Minibinder edits against a Micromonosporaceae adenylate kinase family enzyme

The binder covers a mostly helical surface of an adenylate kinase family enzyme from Micromonosporaceae. This surface includes a loop bearing tyrosine and tryptophan, a hydrophobic patch around a phenylalanine, and several arginines. All structures and binding outcomes described here are computed, not measured.

Target sequence: MKRIAIVGNGGAGKTVLANRLGPLLGIPVTYLDALRYTDTWAVVPEEVYAARQREVVDRDRWIIDGNSLLSMPVRMAAADTVIIVDPPPLVCLWGILRRRWRYRGGRHPDGVHDRITVDFLWYVAHRFRRTHLPRVRACIAEHFRGDQVVHLTSHAQADRYLDQLTRRTGSPP

Starting binder, 67 residues: MEELIELFRRLLESLDSEEERRELIGQFMRFIEEAGEDGEISREEAMRAQERIRREYLEGARRRARQ

Modelled complex:
Amino acid sequence: MKRIAIVGNGGAGKTVLANRLGPLLGIPVTYLDALRYTDTWAVVPEEVYAARQREVVDRDRWIIDGNSLLSMPVRMAAADTVIIVDPPPLVCLWGILRRRWRYRGGRHPDGVHDRITVDFLWYVAHRFRRTHLPRVRACIAEHFRGDQVVHLTSHAQADRYLDQLTRRTGSPP
Amino acid sequence: MEELIELFRRLLESLDSEEERRELIGQFMRFIEEAGEDGEISREEAMRAQERIRREYLEGARRRARQ
Repeated sequence: MKRIAIVGNGGAGKTVLANRLGPLLGIPVTYLDALRYTDTWAVVPEEVYAARQREVVDRDRWIIDGNSLLSMPVRMAAADTVIIVDPPPLVCLWGILRRRWRYRGGRHPDGVHDRITVDFLWYVAHRFRRTHLPRVRACIAEHFRGDQVVHLTSHAQADRYLDQLTRRTGSPP
Repeated sequence: MEELIELFRRLLESLDSEEERRELIGQFMRFIEEAGEDGEISREEAMRAQERIRREYLEGARRRARQ
């Protein structure tokens, strides 16, 4: 596997997976946020964004981490592997809340007083699986011609997947 | 849209680190863009919301830099 597209919900561990996979395989990771937004968070024009992604997918080896449907046909057509990080919405929500708990000094979550925050995070966690993922699957069906689609539905499954790859890279052909 | 921007502002002010704030704006920018792509809001509406989110972030950063 040389050309890998990673998609997944916020809070699902998609970027953590990408950060572990890149060094494991010796393949550079590109984060779509870095192509789409400037350092002041201005949205990069679509033609510039498309050109930047085209430059990446033209390489022999790449990992692209991101969900953008606008640019997805390009990377799906060029990928040999797609990894979908899709744990249950409650797991994604818990991951987001736990990260937020850590930022608040490592104590108990206090999201009861932040009803709007919990409602938003719940909406985000559900939206990916109900709305975004079907569009991702449609894009795969239309454009993907590579070797495999890997669907990871838990953090444990993701860990086992990475362990399996480690054993392969530790046994050179 | 107004409720989403108010939520962002409140969350931004509650955070203690620039790392957390950077992650927060990233989450909001992506969420809004995906909503536009999925047709839940118009593309124009999404762009306006992203610009407002961006402005709130930059204004907060300038305020904190003066401290």

Each round edits the parent, the best binder so far, and edits carry forward only when they produce a new parent.

Round 1 puts tryptophan in place of Ile25, which rests against target Trp41 from the binder's second helix. The edit is predicted to weaken binding greatly. No reliable bound arrangement emerges, so it is only a guess that the large ring lacks room.

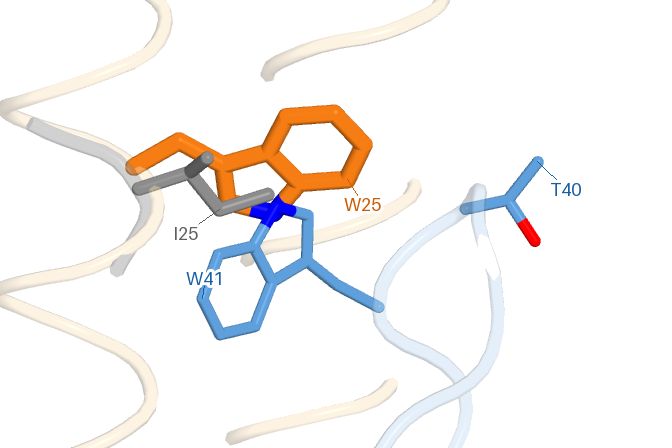
Tryptophan (orange) in place of Ile25 (gray), with target Thr40 and Trp41 (blue). Throughout, dashed lines are the polar contacts of just the one model drawn; some don't hold up in repeat predictions, and the text doesn't count them.

Round 2 tries methionine in place of Arg54, a third-helix residue that hydrogen-bonds to the backbone and side chain of target Thr40 and lies against target Trp41 and Ala42. The design ranks worse. Its position on the target is uncertain, but methionine's inability to donate those hydrogen bonds is a plausible cause.

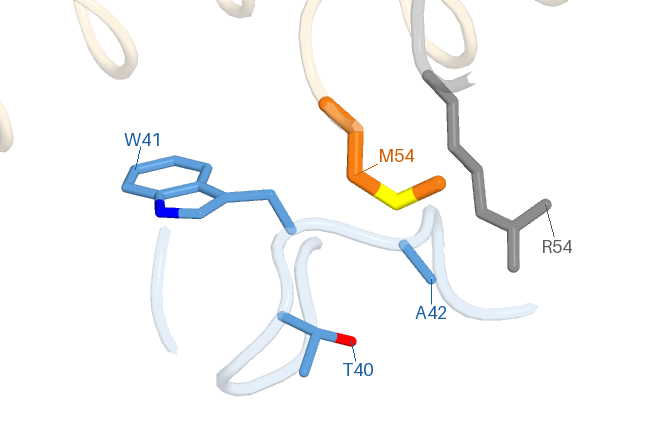
Methionine in place of Arg54, with target Thr40, Trp41 and Ala42.

Round 3 puts aspartate in place of Glu33, which forms a salt bridge with target Arg36 and a hydrogen bond with target Tyr37. This is predicted to improve binding, and the design becomes the parent. Aspartate keeps both interactions, so the contacts do not explain the gain, though a shorter side chain may lose less freedom on binding.

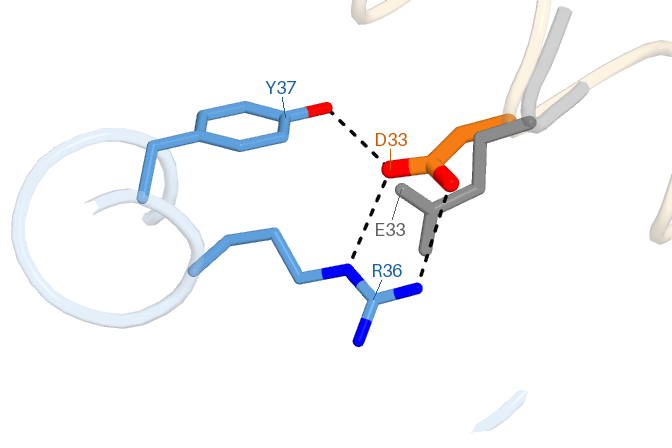
Aspartate in place of Glu33, with target Arg36 and Tyr37.

Round 4 tests phenylalanine in place of Glu34, which hydrogen-bonds to target Asn67, pairs with target Arg127 and touches target His132. The edit is computed to be unfavorable. The ring keeps only the histidine contact, and binder Asp38 loses touch with target Thr131. A bulky nonpolar group probably suits these polar surroundings poorly.

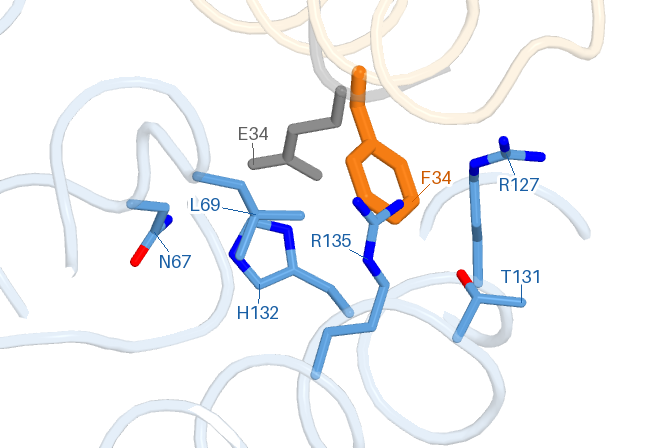
Phenylalanine in place of Glu34, with target Asn67, Arg127, Thr131 and His132.

Round 5 combines alanine in place of Ser14, glutamine in place of Met29 and asparagine in place of Gly60. Ser14 grazes target Arg100, Met29 lies against target Tyr37 and Trp41, and Gly60 has no lasting contact. The design ranks far worse. Positions 14 and 60 behave as before, while Gln29 trades packing against target Trp41 for a hydrogen bond to its backbone. Lost nonpolar contact may be responsible, but no edit is isolated.

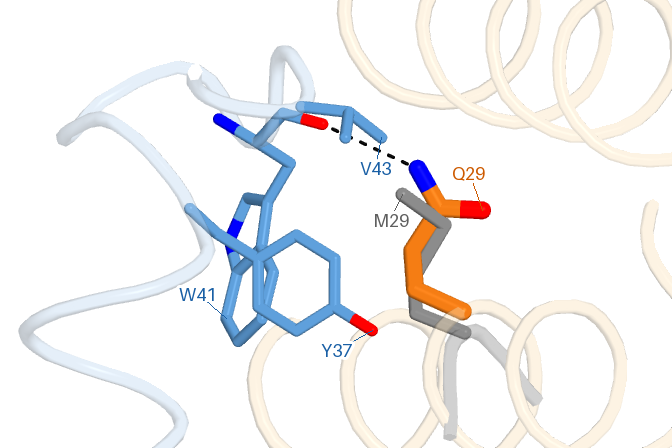
Glutamine in place of Met29, with target Tyr37, Trp41 and Val43.

Round 6 puts methionine in place of Ser14, the first-helix residue that grazes target Arg100. This is predicted to impair binding. Methionine settles against target Arg100 and His113, and this added contact leaves the decline unexplained.

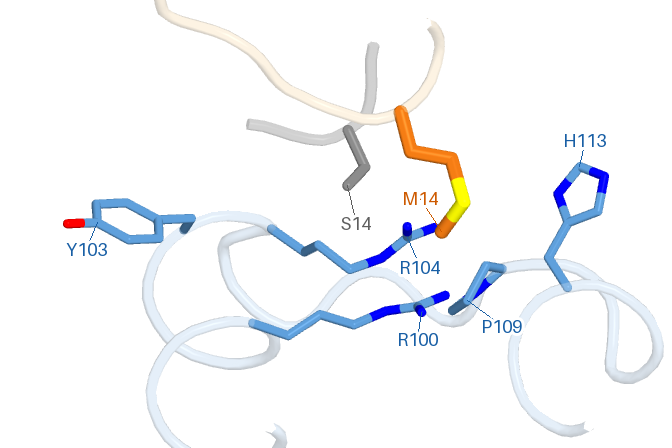
Methionine in place of Ser14, with target Arg100, Tyr103, Arg104 and His113.

Round 7 tries phenylalanine in place of Leu11, which meets target Thr117 from the first helix. The edit is predicted to be strongly deleterious. The binder cannot be placed with confidence, and one possibility is that the rigid ring does not fit where leucine does.

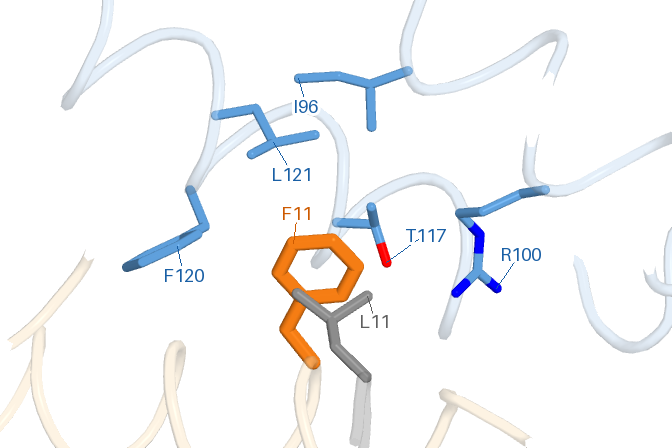
Phenylalanine in place of Leu11, with target Ile96, Thr117, Phe120 and Leu121.

Round 8 introduces methionine in place of Leu11, glutamate in place of binder Asp33 and leucine in place of Ala35. Leu11 contacts target Thr117, Asp33 engages target Arg36 and Tyr37, and Ala35 just reaches target Arg127. The set is computed to be highly unfavorable. Leu35 lies against target Arg127 and Glu33 keeps the aspartate's partners, but Met11 only brushes the target, and binder Phe31, Glu34 and Asp38 each lose an interaction. Undoing round 3 probably contributes, as may looser packing at position 11.

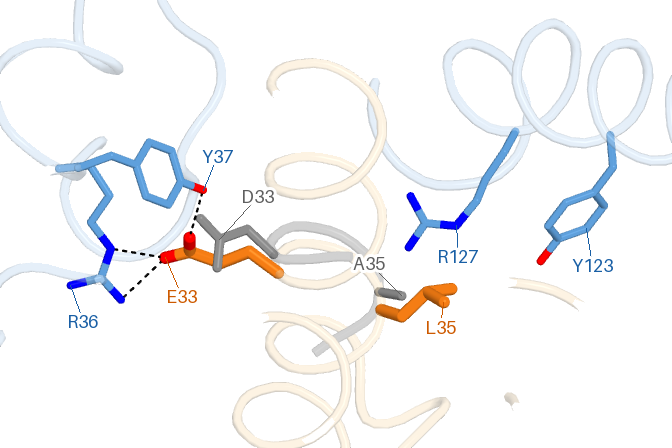
Glutamate in place of binder Asp33 and leucine in place of Ala35, with target Arg36, Tyr37, Tyr123 and Arg127.

Round 9 has tyrosine in place of Leu7, tryptophan in place of Glu20 and histidine in place of Asp38. Leu7 touches target Phe120, Glu20 has no steady partner in this parent, and Asp38 forms salt bridges with target Arg127 and Arg135. Together the edits are predicted to weaken binding. Tyr7 adds contact with target Ile116, Trp20 reaches target Ile96 and Arg100, and His38 hydrogen-bonds to target Arg127 and His132. Both salt bridges disappear, however, which may outweigh these additions.

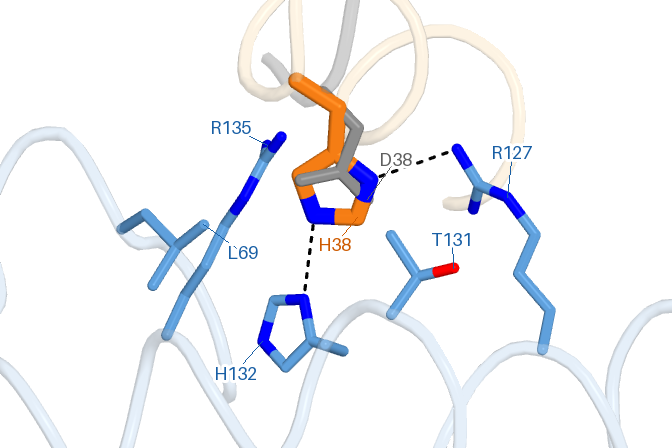
Histidine in place of Asp38, with target Arg127, Thr131, His132 and Arg135.

Round 10 puts proline in place of Leu11, leucine in place of Met29 and histidine in place of Glu34. Leu11 contacts target Thr117, Met29 meets target Tyr37 and Trp41, and Glu34 engages target Asn67, Arg127 and His132. The result ranks far worse. There is no dependable complex to inspect. Proline may disrupt the first helix, but its effect cannot be separated from the others.

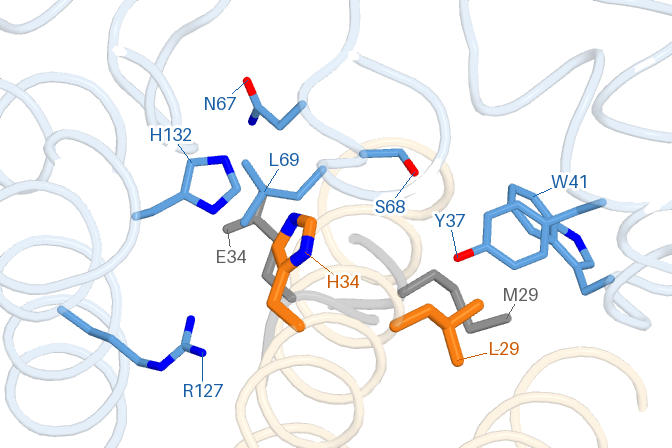
Histidine in place of Glu34 and leucine in place of Met29, with target Tyr37, Trp41, Asn67, Arg127 and His132.

Round 11 combines glutamine in place of Arg22, tryptophan in place of Arg43 and glutamine in place of Arg54. Arg22 skims target Trp41, Arg43 pairs with target Glu46 while sitting near the like-charged target Arg36, and Arg54 hydrogen-bonds to target Thr40. The combination is predicted to be deleterious. Gln22 hydrogen-bonds to target Trp41, Trp43 exchanges the salt bridge for contact with target Leu70, and Gln54 holds the backbone of target Thr40 but not its side chain. That last loss echoes round 2, although the missing salt bridge could also matter.

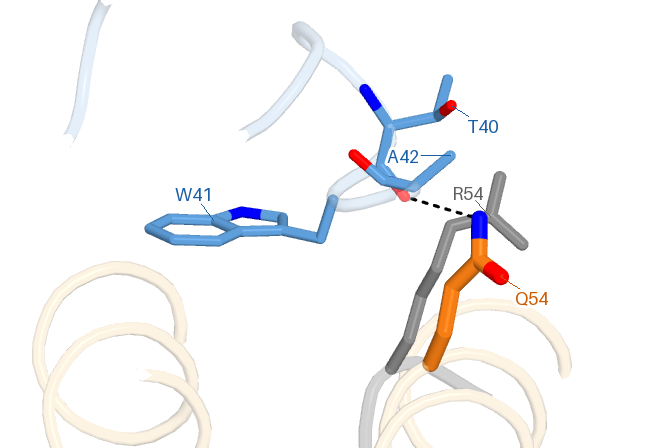
Glutamine in place of Arg54, with target Thr40, Trp41 and Ala42.

Round 12 tests histidine in place of Phe31, which sits among target Phe120, Tyr123, Val124 and Arg127. The edit is predicted to strengthen binding and joins Asp33 in the parent. Histidine touches the same residues, so the contacts offer no clear reason. A smaller, more polar ring may suit this border between hydrophobic and charged surface.

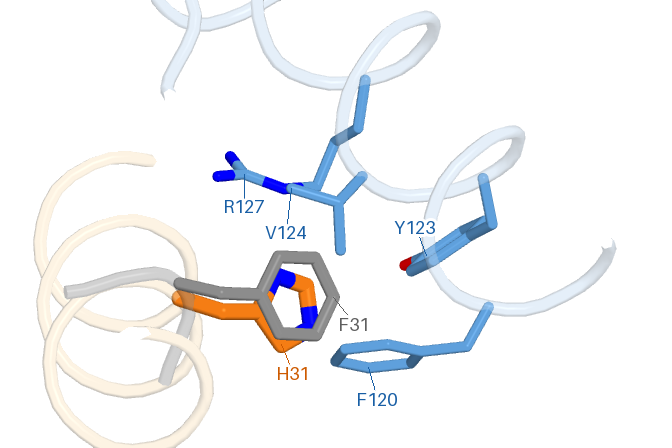
Histidine in place of Phe31, with target Phe120, Tyr123, Val124 and Arg127.

Round 13 puts glycine in place of Ser14, which now rests on target His113. The edit is predicted to be neutral, and the parent stays. Glycine only skims target Arg104 and His113, suggesting that the serine's contact adds little.

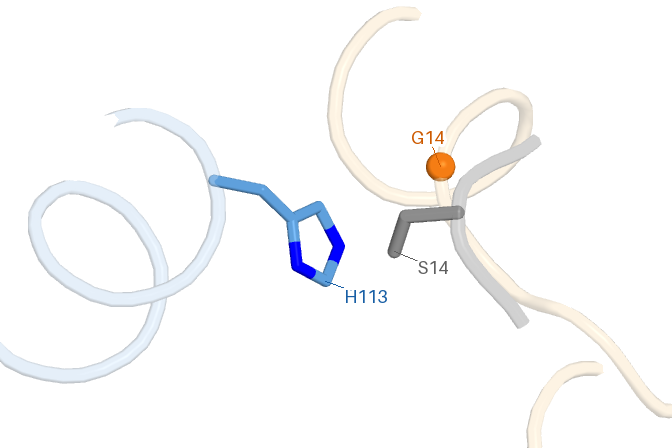
Glycine in place of Ser14, with target His113.

Round 14 tries tyrosine in place of Leu58, which touches target Thr40 from the third helix. The design ranks worse. Tyrosine touches the same threonine and finds no new partner, so the contacts do not account for the drop.

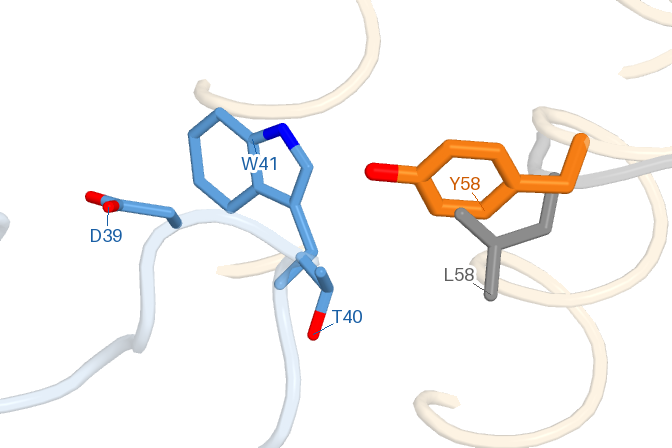
Tyrosine in place of Leu58, with target Asp39, Thr40 and Trp41.

Round 15 introduces phenylalanine in place of Arg22, arginine in place of Gly26 and isoleucine in place of Tyr57. Tyr57 lies against target Trp41, which the other two only graze. The edits are predicted to impair binding severely. All three new side chains contact that tryptophan, and Arg26 also presses against target Asp33, where binder Arg30 loses its packing. Crowding or the loss of the tyrosine ring could be responsible.

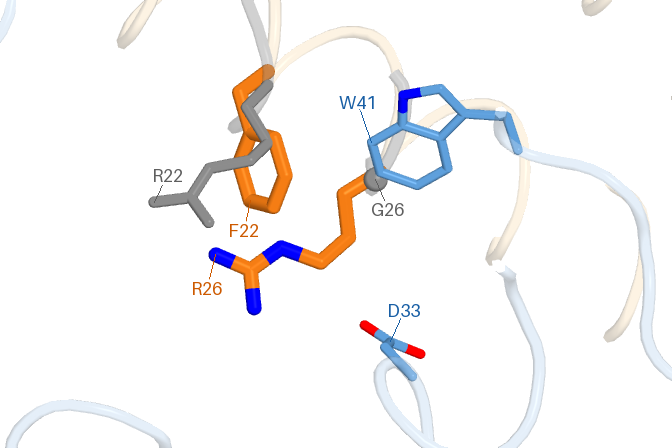
Arginine in place of Gly26 and phenylalanine in place of Arg22, with target Asp33 and Trp41.

Round 16 has leucine in place of Ala35, leucine in place of Met47 and asparagine in place of Gly60. Ala35 brushes target Arg127, and the other two make no lasting contact. The set is computed to be favorable, and all three edits enter the parent. Leu35 rests on target Arg127, Leu47 meets target Val43, and Asn60 still has no steady partner. Target Arg127 gains a salt bridge with binder Glu40 while losing its bridge with binder Glu34 and its contact with binder His31. The added nonpolar packing may help, but no single edit can be credited, and Leu35 and Asn60 each appeared earlier in a set that ranks far worse.

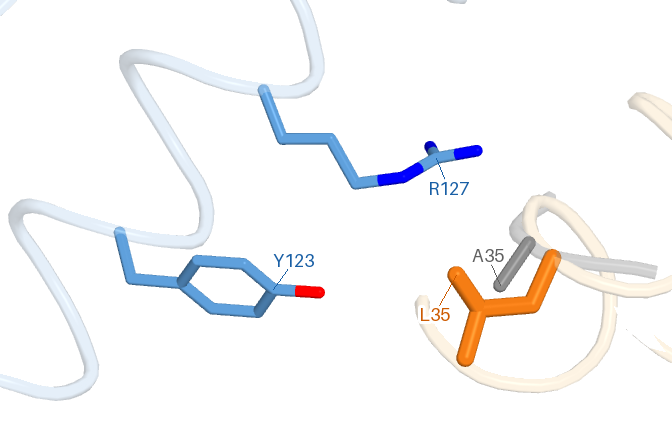
Leucine in place of Ala35, with target Tyr123 and Arg127.

Round 17 puts methionine in place of Leu7, which lies against target Ile116 and Phe120. The design ranks about the same, and leucine stays. Methionine keeps both contacts, so either nonpolar chain seems to serve.

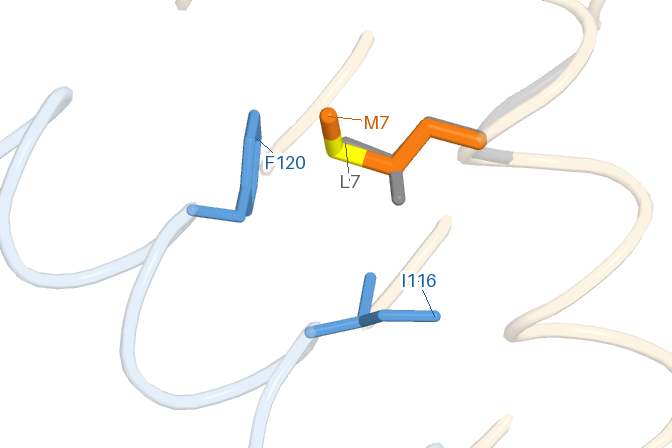
Methionine in place of Leu7, with target Ile116 and Phe120.

The best design overall comes from round 16 and carries His31, Asp33, Leu35, Leu47 and Asn60. It ranks far better than the starting binder, and its interface is predicted with confidence.

Final binder: MEELIELFRRLLESLDSEEERRELIGQFMRHIDELGEDGEISREEALRAQERIRREYLENARRRARQ

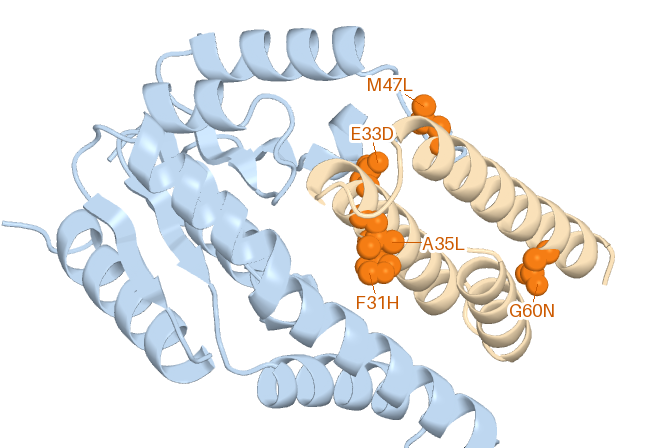
The whole final complex, with the target in pale blue, the binder in pale orange and side chains that differ from the start as orange spheres.

The predictions favor nonpolar side chains over the patch at target Ile116, Thr117 and Phe120, supplied by binder Leu4, Leu7, Leu11 and Phe28. Methionine is tolerated at binder position 7, and histidine is preferred to phenylalanine at 31. Along the target loop from Tyr37 to Val43, the favored design packs with binder Ile25, Met29, Leu47 and Tyr57 and hydrogen-bonds through binder Arg54, though the edits at 29, 47 and 57 come only in combinations.

Opposite the target's arginines, the predictions favor acidic residues: the short binder Asp33 for target Arg36, and binder Asp38 for target Arg127 and Arg135, with binder Glu34, Glu37, Glu40 and the nonpolar Leu35 nearby. Binder Arg30 and Arg43 complement target Asp33 and Glu46. The predictions disfavor the aromatic replacements tried at binder positions 11, 25, 34 and 58, as well as methionine at 14 or 54. On this surface they generally favor matching size and charge over adding bulk to reach more of the target.